Nanobody substitutions against a Rhizophora mucronata receptor-like protein

The target is receptor-like protein 12 isoform X1 from Rhizophora mucronata.

Target sequence: MEVLDLYWNNFQNNILLSLGEITSLRSLNLSSNNFKGSFPVEELKALEHLETLDVSSNDFSDPPKVQDFKSWKNLIILNLEGNVFNNNILPFVSTLTSLKTLNLGWNNLGASVSAIGIVIL

Starting nanobody, numbered sequentially along its chain: DVQLVESGGGLVQAGGSLGLSCAASGTISDIYKMGWYRQAPGKQREMVATSRSDDIINYADSAKGRFTISRDNAKNTVYLQMNSLKPEDTAVYYCNYLLYNRGRFVGRYWGQGTQVTVSS

The two are predicted to dock like this:
């Protein structure tokens, strides 16, 4: 399984560890669910082939607690739109060296949060 | 655009109750989720309760059993009844509205917040 689309469901954090076991995933869409708390690096770090991750329209608020994160070397697209992140997510995002597209729109960032959109890196 | 107005905040003694309401105005499309979030000083904004237009309701563990979310779709209004309040519930409470159109995220709108203070 390389593509998993779980868009518009009622999933909560308890499924994240199981999703991290599908190590062949290249594209994971978790948009519009009920995920909350810390961005799920610990749960999903084994997804080393991941190219696209969409966690938009959830209730994530905290950065992962991991420093010097070095997985996801193939991640090109990260969509964090419509969560509850503040500026403390930015150090984590800076560790994703392959990233080309980042969407941080509609979060709780410091400057006109709702207006911050797609950033091409 | 959507505009949100919260009301009902205030000062209450521990063990007391408050009712919050939030009215949404503007163009509201097909599918939406309304909810209550709170932020205490020095903490991250956290979800308290959400109500989706297809009747899916979720509560934070800290709210379950004490708080009740309800909605009036005709008025685009969401309510939060807070019972058995504790000093730990002290925060600014924000109404939030997630708008979808034909399966796509359109926007996430916040109210200005209403202060809830629970004294011991």
């Amino acid at each position: 399984m390389e593509v998993l689309d779980l868009y518009w469901n009622n999933f909560q954090n308890n499924i994240l560890l199981s999703l991290g076991e599908i190590t062949s995933l290249r594209s994971l869409n978790l948009s519009s669910n009920n995920f909350k708390g810390s961005f799920p690096v610990e749960e999903l770090k084994a997804l080393e082939h991941l190219e696209t991750l969409d966690v938009s329209s959830n209730d994530f608020s905290d950065p992962p607690k991991v420093q010097d994160f070095k997985s996801w070397k193939n991640l090109i697209i990260l969509n964090l739109e419509g969560n509850v992140f503040n500026n403390n997510i930015l150090p984590f995002v800076s560790t994703l060296t392959s990233l080309k597209t980042l969407n941080l729109g509609w979060n709780n960032l410091g400057a006109s949060v709702s207006a911050i959109g797609i950033v091409i890196l | 655009d959507v505009q949100l107005v919260e009301s009902g905040g205030g000062l209450v003694q521990a063990g007391g109750s408050l009712g919050l309401s939030c009215a949404a105005s503007g163009t509201i499309s097909d599918i939406y989720k309304m909810g209550w979030y709170r932020q205490a000083p020095g903490k991250q904004r956290e979800m308290v309760a959400t109500s989706r237009s297809d009747d899916i309701i979720n509560y934070a563990d800290s709210a379950k059993g004490r708080f009740t979310i309800s909605r009036d779709n005709a008025k685009n209004t969401v309510y939060l009844q807070m019972n058995s309040l504790k000093p730990e519930d002290t925060a600014v409470y924000y109404c939030n509205y997630l708008l979808y159109n034909r399966g796509r995220f359109v926007g996430r709108y916040w109210g200005q917040g209403t202060q809830v203070t629970v004294s011991s």

All structures and binding outcomes here are computed predictions, with no measurements behind them.

1. In the starting nanobody, our initial reference, CDR3 residue Phe105 rests against target Glu81, Gly82 and Trp106. With Phe105Glu, is binding tightened or loosened? Result: Greatly loosened, by prediction. No reliable bound arrangement emerges. Glutamate probably gives up aromatic packing while bringing a like charge near target Glu81.

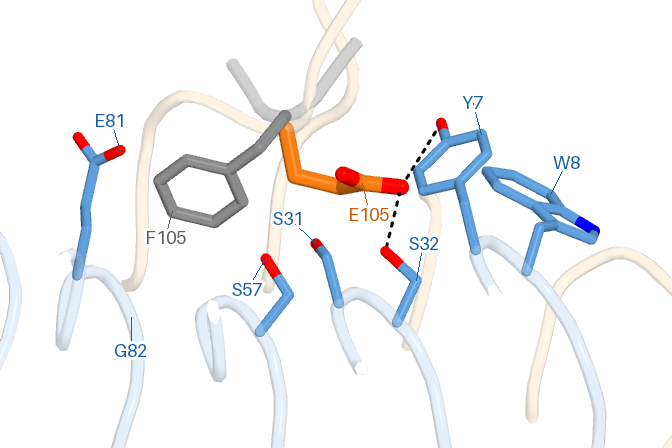
Phe105Glu near target Glu81 and Gly82, with the old side chain gray, the new one orange and target residues blue. The close-ups each come from a single predicted structure, whose polar contacts are dashed; the text counts only contacts that most of the models share.

2. CDR3's Leu98 grazes target Ser57 and Gly82. Nanobody Arg108 forms a salt bridge with target Asp59, hydrogen-bonds to the backbone of target Asn58 and Gly82, and lies against Gly82 and Trp106. Rate Leu98Ala/Arg108His: helps, hurts, or neutral? Result: Predicted to hurt badly. The nanobody cannot be placed confidently. Shorter, mostly uncharged histidine is unlikely to reproduce arginine's bonds, though either substitution could be responsible.

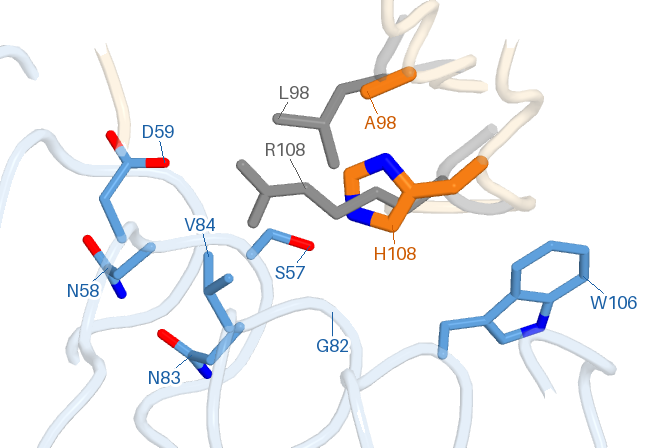
Leu98Ala/Arg108His with target Ser57, Asn58, Asp59 and Gly82.

3. CDR3's Tyr100 leans on target Trp8. Is Tyr100Leu favourable or unfavourable for binding? Result: Neither; it looks neutral in the model, so the reference stays. Leucine only brushes target Ser32 and Ser57, suggesting that tyrosine's contact with Trp8 is dispensable.

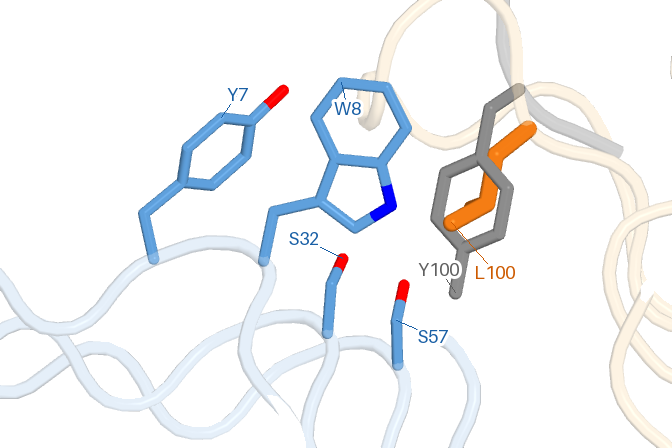
Tyr100Leu with target Trp8, Ser32 and Ser57.

4. Arg108Ser replaces the arginine bonded to target Asp59 and the nearby backbone. Would swapping the reference for this variant improve our hit? Result: No, a predicted setback. Serine touches only target Trp106, and nanobody Tyr100, Gly103 and Tyr109 lose contacts. New hydrogen bonds from nanobody Tyr32 and Arg52 to target Ser32 apparently cannot make up for arginine's charge and reach.

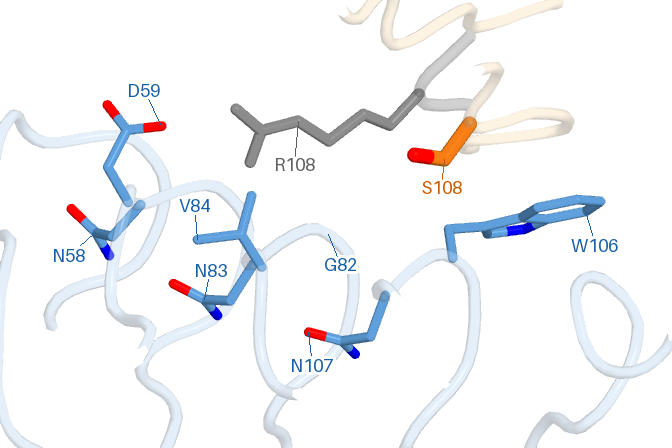
Arg108Ser with target Asn58, Asp59, Gly82 and Trp106.

5. In CDR2, Thr50 skims target Asn34 and Asp59, while Ile56 sits against target Asn10. With Thr50Val/Ile56Leu, is binding tightened or loosened? Result: Loosened, the model suggests. Valine scarcely reaches Asp59, or leucine Asn10, and framework Gln44 and Arg45 let go of target Asn86 and Val84. Poorer packing may outweigh nanobody Tyr100's new hydrogen bonds, but neither substitution can be singled out.

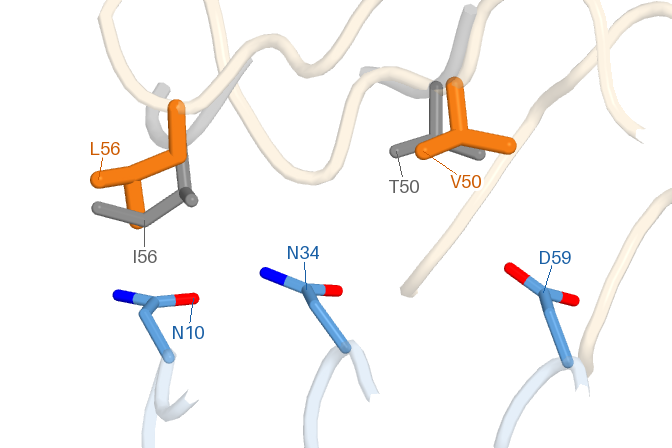
Thr50Val/Ile56Leu with target Asn10, Asn34 and Asp59.

6. Thr50Tyr changes only the threonine lying lightly against target Asn34 and Asp59. Does it help, hurt, or make no difference? Result: It is predicted to hurt severely. No dependable complex forms, perhaps because the large ring lacks room between the proteins.

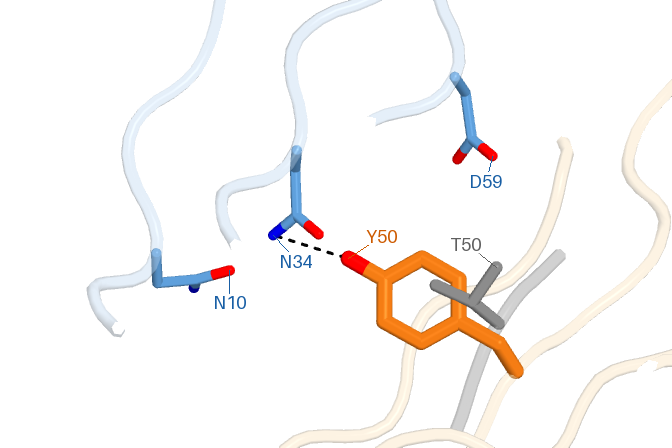
Thr50Tyr with target Asn10, Asn34 and Asp59.

7. CDR3's Tyr109 lies against target Trp106. Is Tyr109Trp favourable or unfavourable for binding? Result: Favourable, as computed, and this variant becomes the reference. Tryptophan keeps the contact, nanobody Arg104 now meets target Tyr7, and nanobody Gly103 moves its backbone hydrogen bond from Tyr7 to target Ser32. The broader ring may cover Trp106 better and help seat the loop.

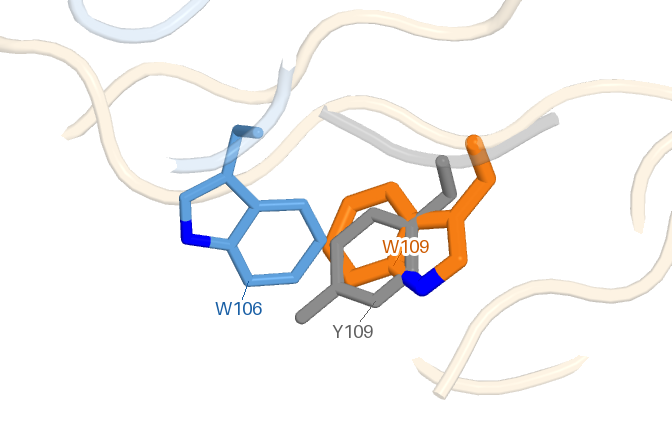
Tyr109Trp with target Trp106.

8. In this reference, CDR2's Arg52 rests on target Trp8 and hydrogen-bonds to Asn10, while nanobody Phe105 contacts target Ser57, Glu81, Gly82 and Trp106. Would adopting Arg52Ala/Phe105Leu improve our hit? Result: No, a large predicted setback. No convincing binding position is found. Losing arginine's bonding, the aromatic ring, or both could explain it.

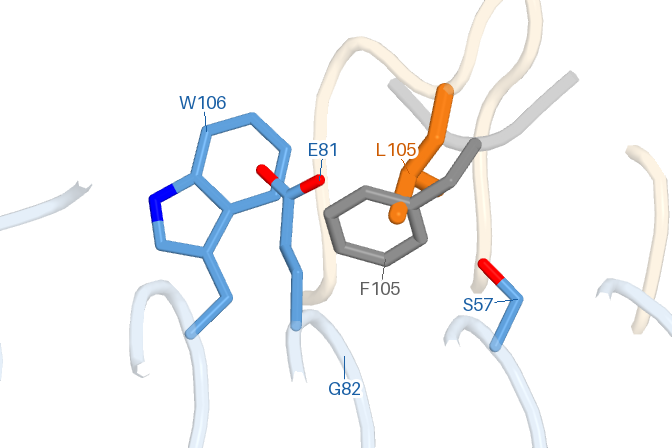
Phe105Leu with target Ser57, Glu81, Gly82 and Trp106.

9. CDR2's Tyr59 hydrogen-bonds through its backbone to target Lys36, and nanobody Phe105 occupies the patch around target Gly82. With Tyr59Phe/Phe105Tyr, is binding tightened or loosened? Result: Much loosened, in the model. Both positions keep their contacts, so these do not explain the drop. Elsewhere, nanobody Ile31 and Arg52 leave target Trp8 and Gly103 loses its bond to target Ser32, while nanobody Tyr32 engages both. Either hydroxyl change might cause this shift.

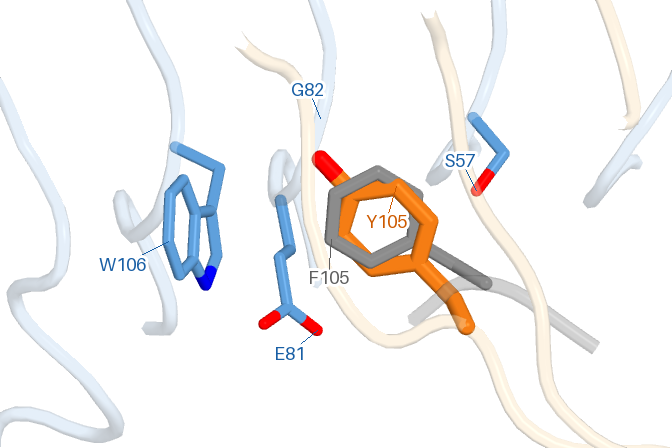
Phe105Tyr with target Ser57, Glu81, Gly82 and Trp106.

10. Nanobody Arg52 engages target Trp8 and Asn10, whereas CDR3's Arg102 just reaches target Tyr7. Rate Arg52Lys/Arg102Ser: helps, hurts, or neutral? Result: Expected to hurt greatly. Lysine hydrogen-bonds to target Asn10, Asn34 and the Asn9 backbone but leaves Trp8. Serine finds no lasting partner, and nanobody Ile31, Gly103 and Arg104 lose contacts. Arginine's flat end may suit Trp8 better than lysine does, although the substitutions are not separated here.

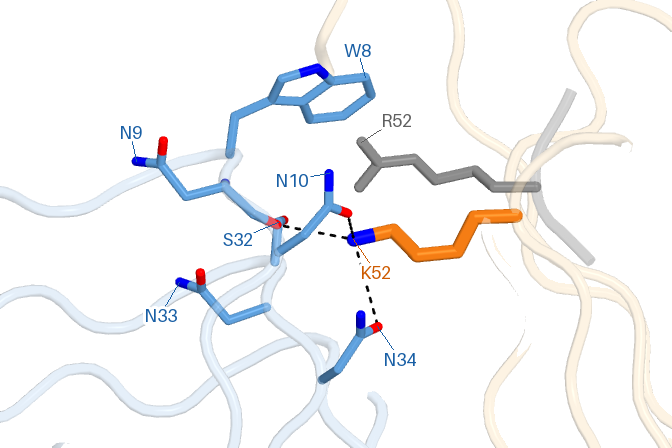
Arg52Lys with target Trp8, Asn9, Asn10 and Asn34.

11. CDR3's Val106 grazes target Trp106, and Arg108 bonds to target Asn58, Asp59 and Gly82. Is Val106Ile/Arg108Asn favourable or unfavourable? Result: Strongly unfavourable for predicted binding. The bound arrangement is uncertain. Short, neutral asparagine cannot form the salt bridge, a likely cause given Arg108Ser, though isoleucine may contribute.

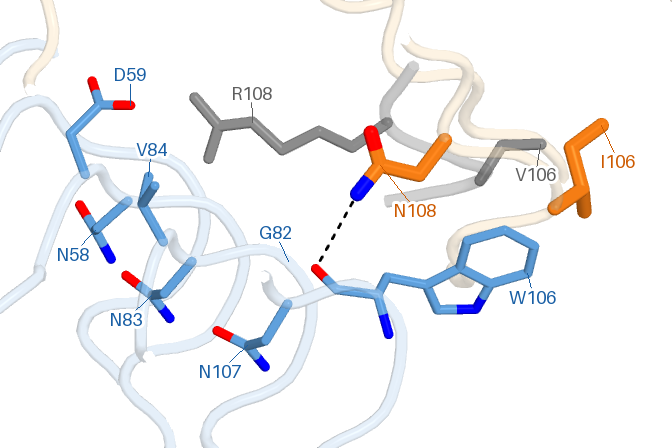
Val106Ile/Arg108Asn with target Asn58, Asp59, Gly82 and Trp106.

12. CDR1's Ile31 contacts target Trp8, and CDR2's Ile56 contacts target Asn10. Would swapping the reference for Ile31Asn/Ile56Asn improve our hit? Result: Yes, a predicted improvement, and both join Tyr109Trp in the reference. Asn31 only brushes Trp8, while Asn56 stays against Asn10 and adds a hydrogen bond to target Asn34. Nanobody Arg52 gains a bond to the target's Ser32 backbone, and Leu98 settles against target Ser57. An amide plausibly suits this asparagine-rich patch, but the credit belongs to the pair.

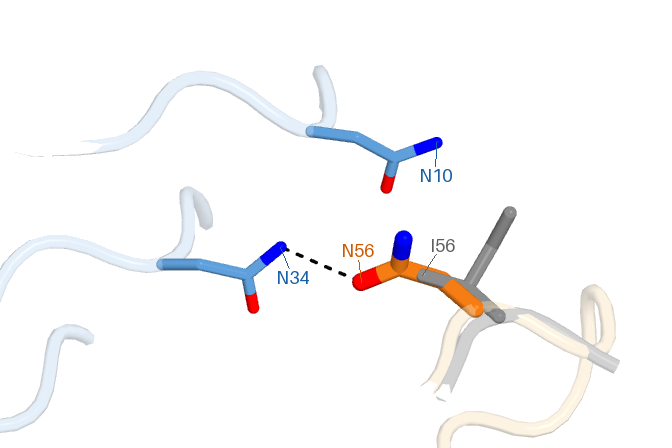
Ile56Asn with target Asn10 and Asn34.

13. Nanobody Tyr100 now meets target Trp8 and Ser32, while Phe105 still covers target Ser57, Glu81, Gly82 and Trp106. With Tyr100Leu/Phe105Trp, is binding tightened or loosened? Result: Sharply loosened, as computed. Leucine retains both partners, but tryptophan holds none consistently. Nanobody Val106 takes up target Glu81 and Trp106, and other CDR3 contacts lapse. An oversized ring is the likelier cause, since Tyr100Leu alone looks neutral, albeit in the starting nanobody.

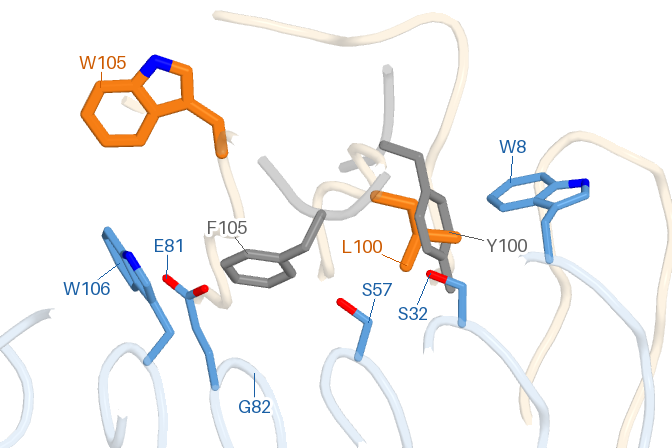
Tyr100Leu/Phe105Trp with target Trp8, Ser32, Glu81 and Trp106.

14. Nanobody Arg52 lies on target Trp8 and hydrogen-bonds to target Asn10 and the backbone of Asn9 and Ser32. Rate Arg52Ile: helps, hurts, or neutral? Result: It hurts modelled binding badly. Isoleucine merely skims target Asn10 and Asn34. It lacks arginine's length and hydrogen-bond donors, which a new bond from nanobody Asn56 to target Asn10 apparently cannot replace.

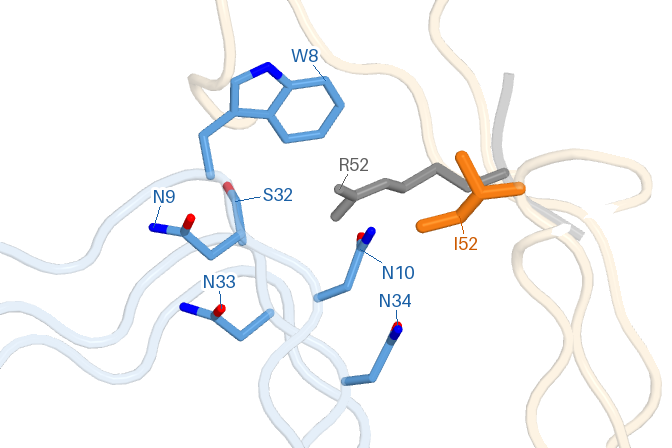
Arg52Ile with target Trp8, Asn9, Asn10 and Ser32.

15. Nanobody Leu98, at the base of CDR3, rests against target Ser57. Is Leu98Pro favourable or unfavourable for binding? Result: Highly unfavourable, by prediction. No trustworthy complex emerges. Proline restricts the backbone and removes its amide hydrogen, which may distort the loop.

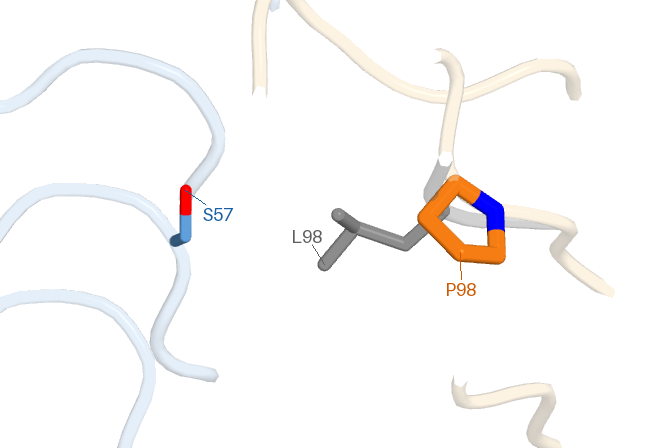
Leu98Pro laid onto the reference's pose, beside target Ser57.

The best design overall is variant 12, carrying Ile31Asn/Ile56Asn/Tyr109Trp. It is predicted to bind far better than the starting nanobody, with a confidently modelled interface.

Final sequence: DVQLVESGGGLVQAGGSLGLSCAASGTISDNYKMGWYRQAPGKQREMVATSRSDDNINYADSAKGRFTISRDNAKNTVYLQMNSLKPEDTAVYYCNYLLYNRGRFVGRWWGQGTQVTVSS

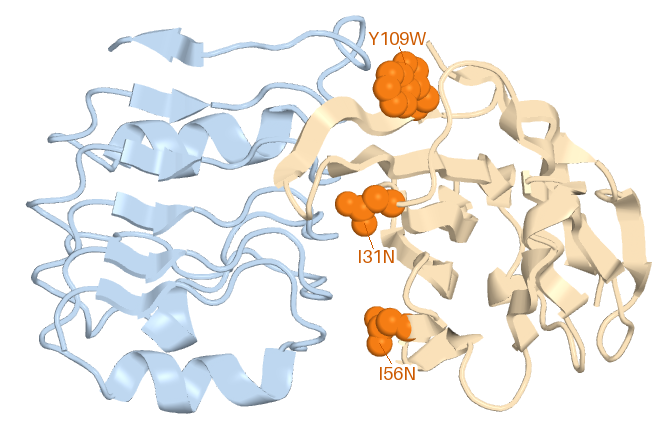
The final complex, with the target pale blue, the nanobody pale orange and side chains that differ from the start as orange spheres.

For this target, the predictions favour two arginines on the nanobody. Arg52 lies on target Trp8 and bonds to nearby polar groups, while Arg108 pairs with target Asp59 and reaches exposed backbone. They also favour phenylalanine at nanobody position 105, against target Ser57, Glu81, Gly82 and Trp106. Every variant altering one of these three fares worse, although the conservative replacements all come with a second substitution.

Around this core, the models prefer tryptophan at nanobody position 109, against target Trp106, and asparagines at 31 and 56 taken together. Framework Tyr37, Gln44, Arg45, Met47 and Trp110 add contacts around target Asp59, Val84 and Asn86, but their importance is untested. Nanobody position 100 tolerates leucine in the starting design. The predictions argue against shortening or neutralising either key arginine, and against giving the nanobody an acid at 105, a bulky ring at 50 or proline at 98.